Client: The target is a FeoA family protein from Fusobacterium: MVVPLAFAEQNKYFTIKNINSSSREKITLAEKGICTGNKICLIKNTSDNFIVKIGQCQYVIGFGFARNIMVEC

The starting nanobody, numbered sequentially along its chain, is: DVQLVESGGGLVQPGGSLRLSCAASGRSISNDIVGWFRQAPGKAREFVVAIIRDESFNDAVSLEGRFTISRDNAKNTVYLQINSLRPEDTAVYYCASIRRSPFLFGSQAELASYWGQGTLVTVSS

Computed backbone of the complex, before any changes:
């Protein structure tokens, strides 16, 4: 089952299936390790903003990005 | 569009406690992500803990449960309670705020738009 990261369960790692964004946004995301095939963990969901972990790095992402990052549950 | 002023730093003995304050003026920070950072002498600034709405988050390894963040929206102020102080906690402590947006993307330090001037905490043996 594939769902947007914005609606994923907290504190679990998921594999990124695809990213429904512009090519420019995909490049920006990929620079921080958010790309198809990588693992991502949703640490905190506050509806508008999301704290995620990729490898050892932690990022804040807005809903406009999180709704477009599709993860395999 | 917001000014942040830290206070409450000082000289304390190991094992003591301090409460730092981050008072905001110019606009409400109740909807901001507010974080505490610290910079020890000769070291890079490091993230300590942040609060979003009424939920905190941190880089867990360095905290050991000794750092508690809270906010008082009526006073437009965020607090950092530091317990069981150790000499390695000696640093200048900064608060910073991130204006929330659906288009944010970055680390807490990269996204912080407003920083206080810092308050010095010295823990001496």
């Amino acid at each position: 089952m594939v769902v947007p990261l914005a609606f994923a369960e907290q504190n679990k790692y998921f594999t990124i299936k695809n990213i429904n964004s512009s090519s420019r946004e995909k490049i920006t995301l990929a620079e921080k390790g958010i790309c198809t095939g990588n693992k991502i963990c949703l640490i905190k969901n506050t509806s508008d903003n999301f704290i995620v972990k990729i490898g050892q790095c932690q990022y804040v992402i807005g809903f406009g990005f999180a709704r477009n990052i599709m993860v395999e549950c | 569009d917001v000014q942040l002023v830290e206070s409450g730093g000082g000289l304390v003995q190991p094992g003591g406690s301090l409460r730092l304050s981050c008072a905001a003026s110019g606009r409400s920070i109740s909807n901001d992500i507010v974080g505490w950072f610290r910079q020890a002498p000769g070291k890079a600034r490091e993230f300590v803990v942040a609060i979003i709405r009424d939920e905190s988050f941190n880089d867990a390894v360095s905290l050991e449960g000794r750092f508690t963040i809270s906010r008082d929206n009526a006073k437009n102020t965020v607090y950092l309670q530091i317990n069981s102080l150790r000499p390695e906690d000696t640093a200048v402590y900064y608060c910073a705020s991130i204006r929330r947006s659906p288009f944010l993307f970055g680390s807490q330090a990269e996204l912080a738009s407003y920083w206080g001037q810092g308050t010095l905490v010295t823990v001496s043996s």

Consultant: Every structure and binding outcome here is a prediction from modeled complexes, and none is measured.

Client: The first trial is Q108L, in the binder's CDR3. How does it fare?

Consultant: It ranks higher than the starting design. Glutamine hydrogen-bonds to target Q58 and rests against V60. Leucine gives up the bond but keeps the V60 contact, and binder I33 now reaches that valine too. A nonpolar neighbor seems to suit V60, and Q108L joins the parent sequence.

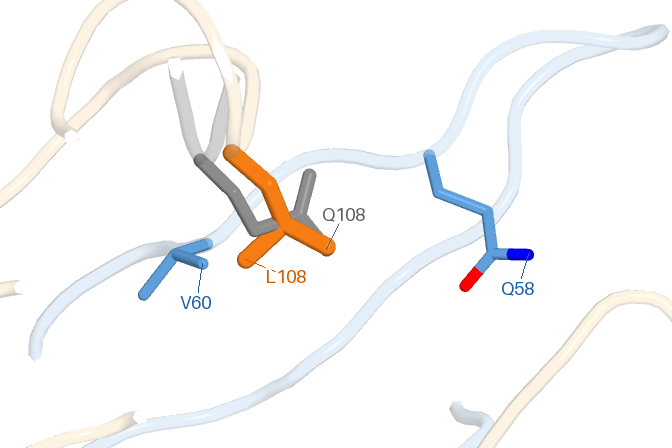
Q108L beside target Q58 and V60, with the old side chain gray, the new one orange and the target's residues blue. Here and below, any dashes link polar atoms that lie close in one sampled model; the discussion ignores those that don't recur across predictions.

Client: What about R100E, also in CDR3?

Consultant: The ranking hardly moves, so the parent sequence stays. Arginine forms a salt bridge with target D48 and hydrogen-bonds to T46 and N49. Glutamate keeps a bond to T46 and lies against N49, but puts a negative charge near D48. That this costs so little suggests the salt bridge is dispensable.

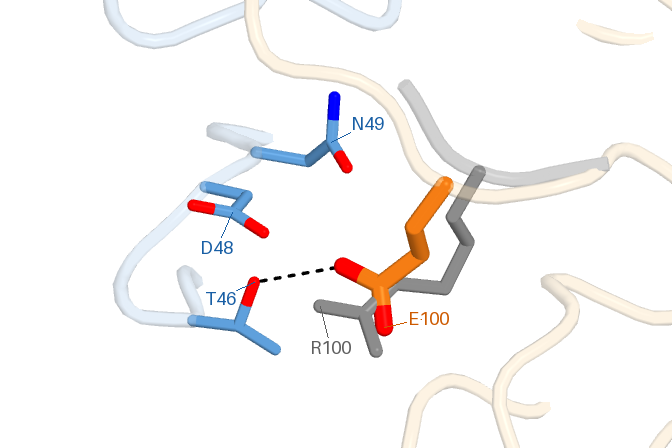
R100E with target T46, D48 and N49.

Client: And R100Y at the same position?

Consultant: That ranks worse and is dropped. Tyrosine hydrogen-bonds to target D48, but loses the salt bridge and the bonds to T46 and N49. Since glutamate is tolerated, charge is an unlikely explanation. A rigid ring may fit these polar residues less well than a flexible chain.

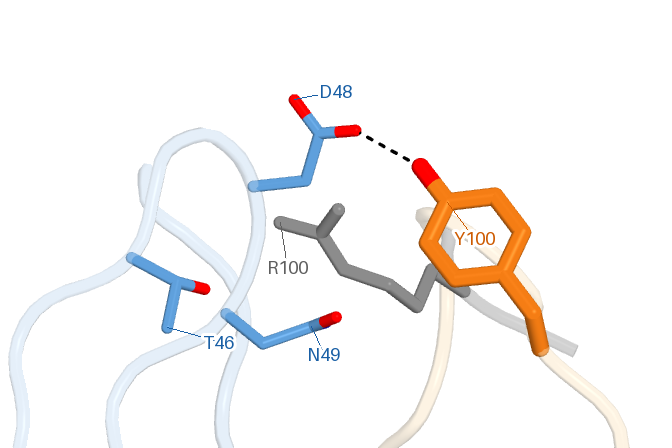
R100Y with target T46, D48 and N49.

Client: How does G106D in CDR3 do?

Consultant: It comes out far behind in the prediction and is discarded. The glycine's backbone hydrogen-bonds to that of target V60, on a strand. With aspartate, the model finds no reliable binding arrangement. Such close backbone pairing may leave no room for a charged side chain, or may need glycine's conformational freedom.

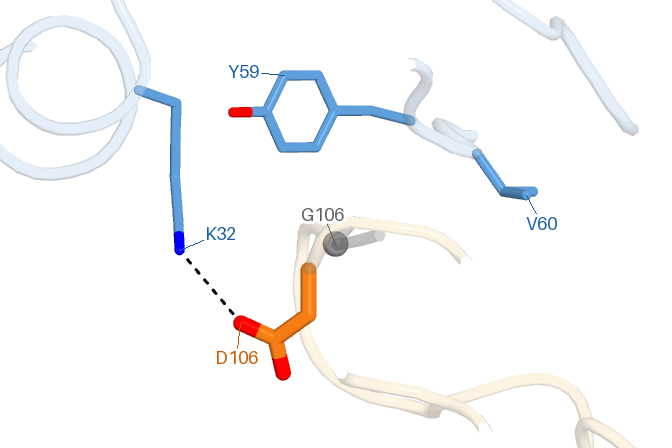
G106D with target K32, Y59 and V60.

Client: What happens with E55K, in CDR2?

Consultant: It ranks about level and is not kept. Glutamate lies against target K44 and forms a salt bridge with it. Lysine instead bonds to the backbone of N45 and touches T46. Elsewhere, binder F103 gains contact with target G64, while binder R100 loses its bond to T46. These gains and losses may cancel.

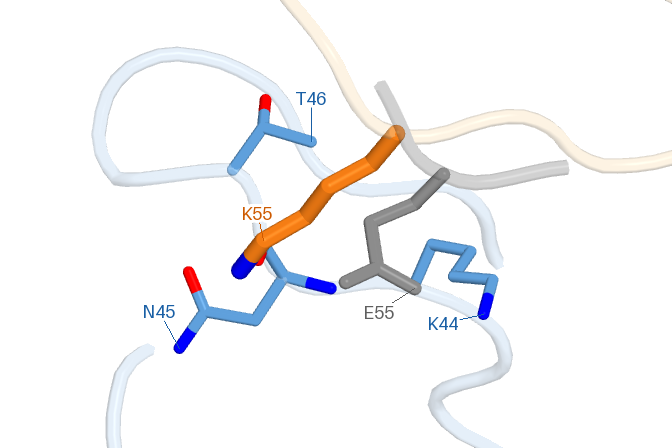
E55K with target K44, N45 and T46.

Client: What of I52G/L104I, pairing CDR2 and CDR3 changes?

Consultant: The pair ranks far lower, leaving the parent sequence as it is. Binder I52 normally rests on target T46, while L104 touches V60 and pairs with the backbone of G62. The variant has no dependable modeled placement. Glycine removes packing, and isoleucine's branch near the backbone might disturb the pairing, but this trial cannot separate the two.

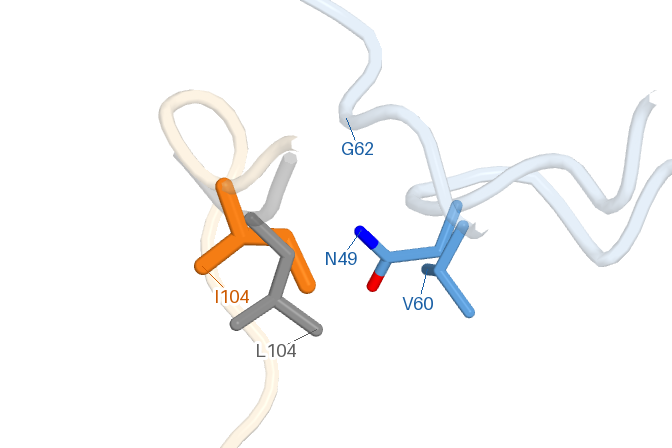
L104I with target N49, V60 and G62.

Client: How about F57W in CDR2?

Consultant: It is predicted to boost binding. Phenylalanine contacts target I51. Tryptophan keeps that contact, extends to K44 and hydrogen-bonds to Q58, as its larger ring system and NH group allow. This apparently outweighs binder E55 losing its packing against K44 and binder R100 its bond to T46. F57W is carried forward.

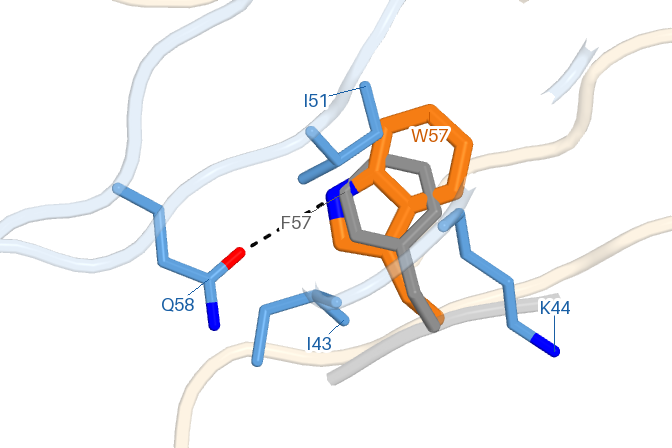
F57W with target I43, K44, I51 and Q58.

Client: What does P102I do in CDR3?

Consultant: It is superior by the score and enters the parent sequence. Both residues make backbone hydrogen bonds with target F63 and G64, at the start of a helix. Isoleucine also nestles against D48 and F63, and that added packing is the likely benefit.

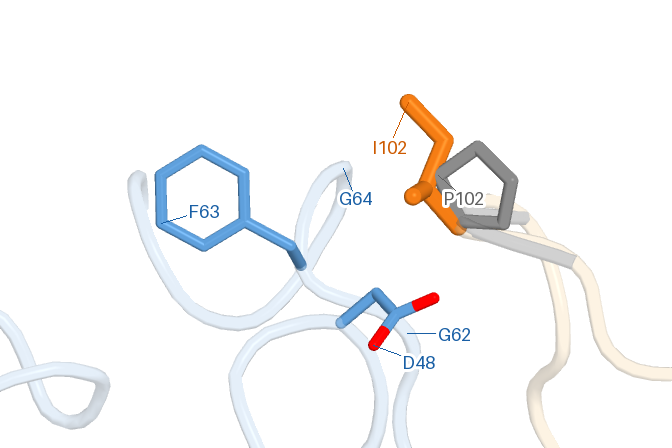
P102I with target D48, G62, F63 and G64.

Client: And taking that position on to I102G?

Consultant: It ranks far worse, so isoleucine stays. The backbone bonds to target F63 and G64 survive, but the packing against D48 and F63 disappears. Glycine is also much more flexible than isoleucine or proline, so it may leave the loop less ready to adopt its bound shape.

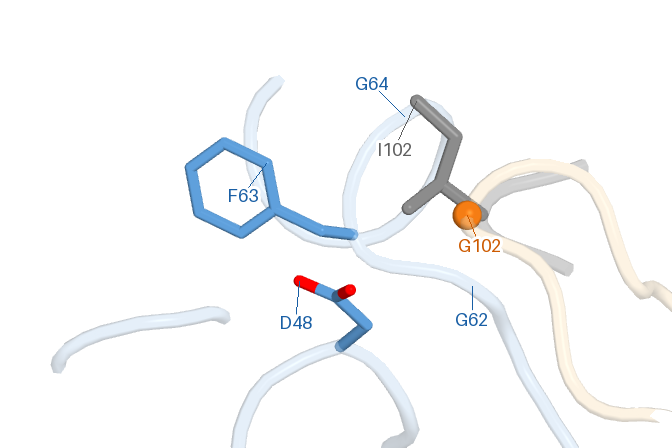
I102G with target D48, G62, F63 and G64.

Client: How does L111Y in CDR3 compare?

Consultant: It is far inferior by the score and is set aside. Leucine sits against target V60, alongside binder L104 and L108. With tyrosine, the complex cannot be modeled with confidence. The larger ring may crowd this nonpolar cluster.

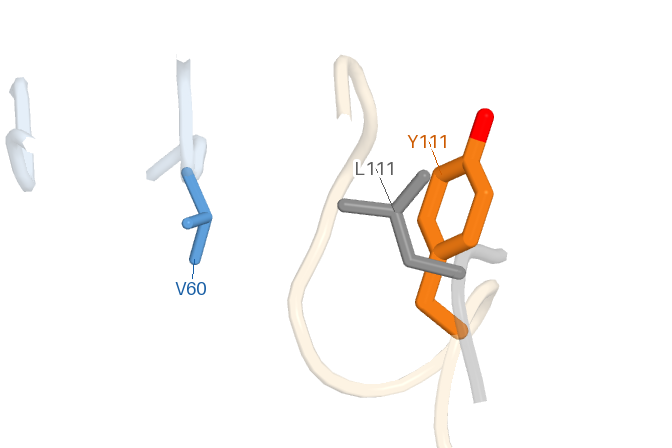
L111Y with target V60.

Client: What about L111Q instead?

Consultant: This too ranks far lower, and leucine remains. Again, a design that contacted target V60 gives way to one with no reliable placement. Glutamine is close to leucine in size, so bulk alone cannot explain both results. The position appears to need a side chain that is both compact and nonpolar.

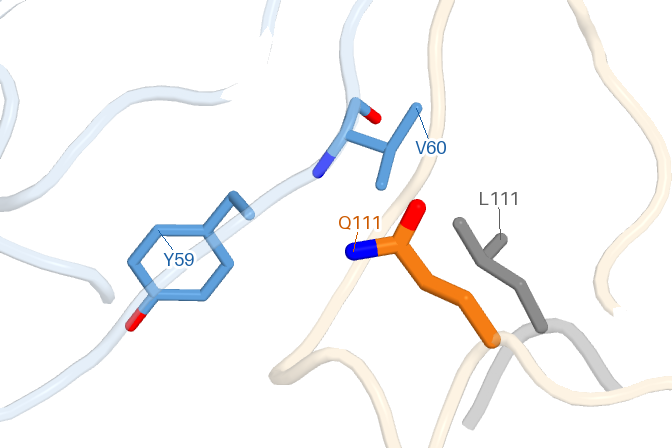
L111Q with target Y59 and V60.

Client: What is the outcome for F105Y in CDR3?

Consultant: It is predicted to diminish binding greatly and is rejected. Phenylalanine sits among target T28, L29, K32, I34, I61 and F65. Tyrosine gains hydrogen bonds to the backbone of T28 and L29, but loses contact with I34 and I61. The hydroxyl probably keeps the ring from seating fully in this largely hydrophobic pocket.

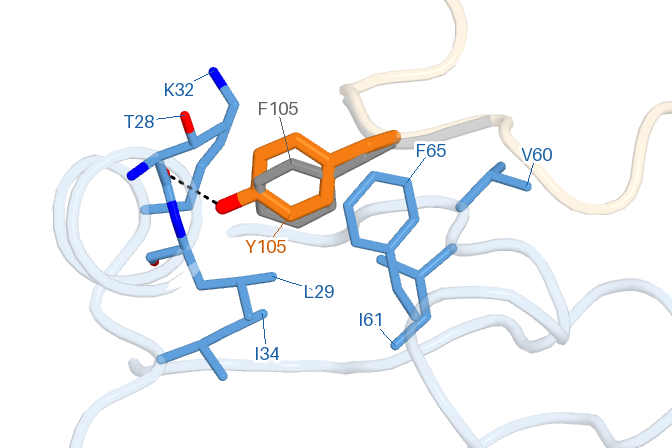
F105Y with target T28, L29, K32, I34, V60, I61 and F65.

Client: And S101N, in the same loop?

Consultant: The prediction is essentially unchanged, and serine stays. Either residue hydrogen-bonds to target N49 through its own backbone, which probably explains why the side-chain swap matters little.

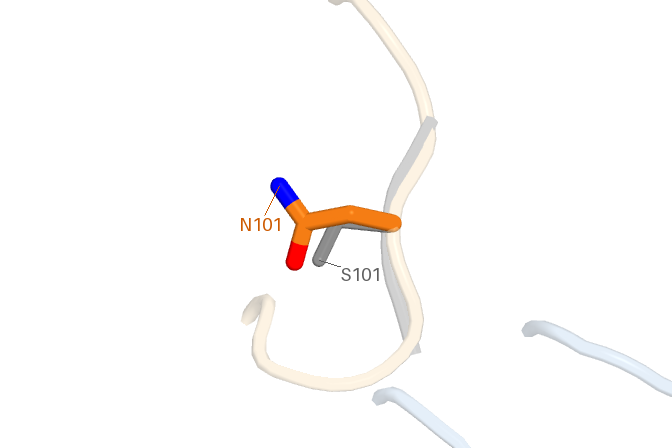
A close-up of S101N, with no target residue near enough to be drawn.

Client: How does I52H in CDR2 turn out?

Consultant: It roughly ties with the parent sequence and is not adopted. Isoleucine touches target T46 and N49, whereas histidine contacts T46 alone and adds a hydrogen bond to it. Binder E55 and R100 gain packing against target K44 and D48, respectively, while binder R53 loses its bond to T46 and R100 its bond to N49. The exchange looks about even.

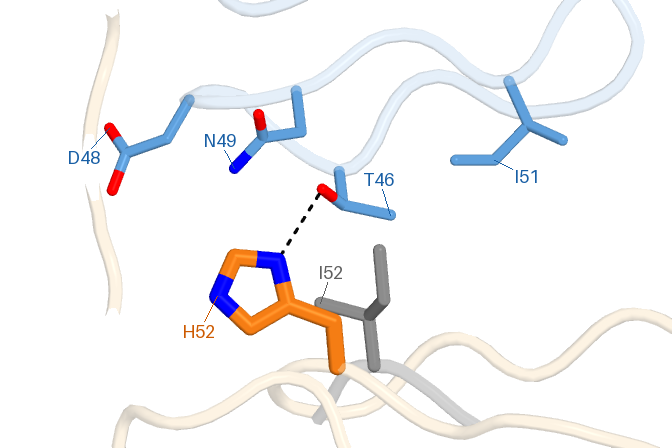
I52H with target T46, D48, N49 and I51.

Client: What about S28T/R53N, in the binder's CDR1 and CDR2?

Consultant: The pair comes out ahead in the prediction, and both changes are carried forward. Binder position 28 has no lasting target contact before or after. At 53, arginine bonds to the backbone of target T46 and forms a salt bridge with D48, while asparagine only grazes T46. Binder E55 regains packing against target K44, and binder R100 loses its bond to N49. The contacts do not explain the gain, and neither change can be credited alone.

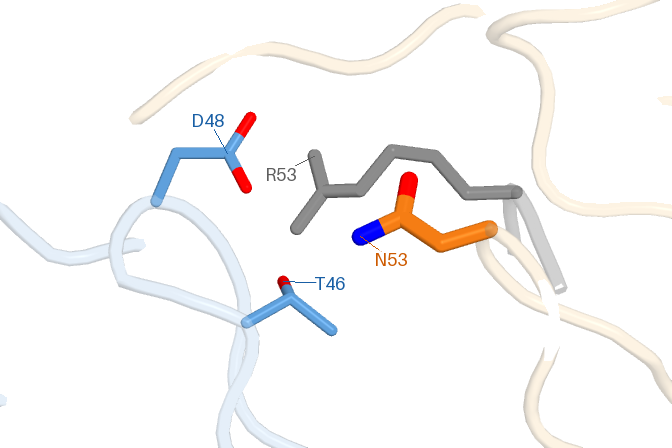
R53N with target T46 and D48.

Client: How does E55A/D59G, both in CDR2, fare?

Consultant: It ranks much the same, so the parent sequence holds. Alanine still touches target K44 without the salt bridge, and binder position 59 only brushes Q58 as either residue. Together with E55K, this suggests the charge pairing with K44 contributes little.

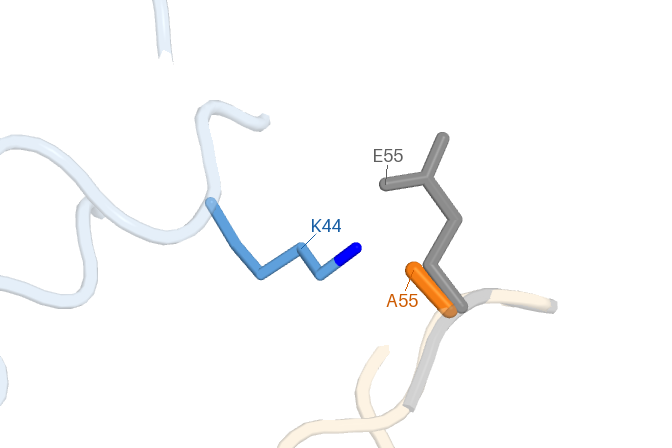
E55A with target K44.

Client: And R100K/E110Y, both in CDR3?

Consultant: That ranks lower and is not kept. Lysine retains the salt bridge to target D48 and touches N49, but lacks arginine's bond to T46. At 110, tyrosine gives up glutamate's salt bridge to target K32 and makes no consistent contact. Binder I102 also loses its packing against D48. Either change, or both, could be responsible.

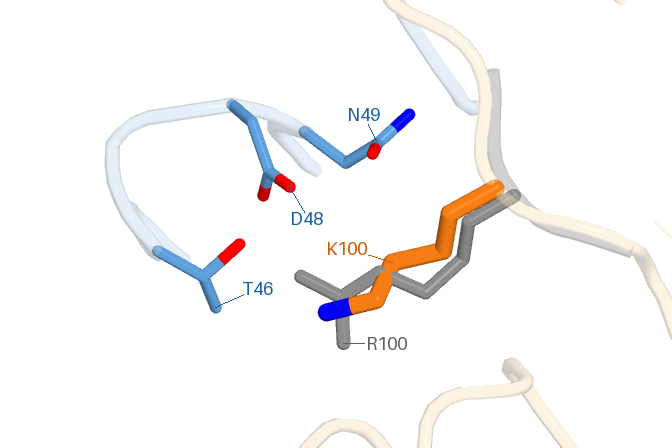
R100K with target T46, D48 and N49.

Client: Which design is best overall?

Consultant: The one carrying S28T/R53N/F57W/P102I/Q108L. It ranks far better than the start, and its interface is predicted with confidence. Its sequence is: DVQLVESGGGLVQPGGSLRLSCAASGRTISNDIVGWFRQAPGKAREFVVAIINDESWNDAVSLEGRFTISRDNAKNTVYLQINSLRPEDTAVYYCASIRRSIFLFGSLAELASYWGQGTLVTVSS

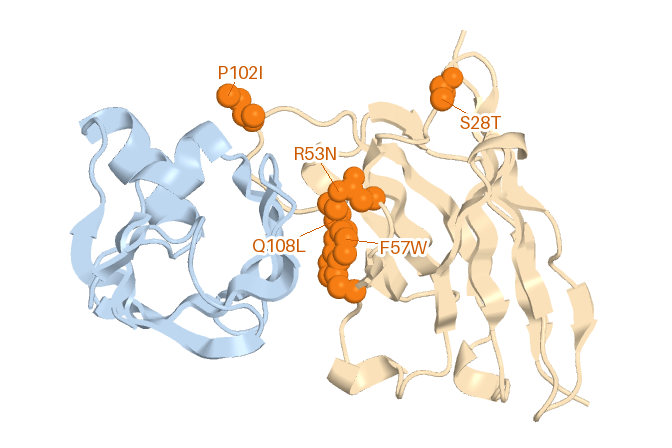
The whole final complex, with the target pale blue, the binder pale orange and the side chains that differ from the start as orange spheres.

Client: What does this target want from a binder?

Consultant: The predictions favor a CDR3 that pairs through its backbone with target V60, G62, F63 and G64, supported by well-fitted hydrophobic side chains. Binder position 105 needs phenylalanine for the pocket lined by target L29, I34, I61 and F65, and 106 does best left as glycine. Leucines at binder 104, 108 and 111 cover target V60 together with binder I33. Isoleucine at binder 102 adds packing against target D48 and F63, and tryptophan at binder 57 spans target I43, K44 and I51 while bonding to Q58.

The polar contacts are more forgiving. Binder 100 accepts arginine or glutamate, 101 serine or asparagine, and 52 isoleucine or histidine, while the salt bridges from 53 and 55 appear optional. Keeping binder E110 opposite target K32 is prudent, though its role is not isolated.

The predictions argue against tyrosine at binder 100 or 105, glycine at 102, aspartate at 106, and bulkier or polar residues at 111, as well as the pairs I52G/L104I and R100K/E110Y. They do not favor adding hydrogen bonds at the expense of close hydrophobic packing.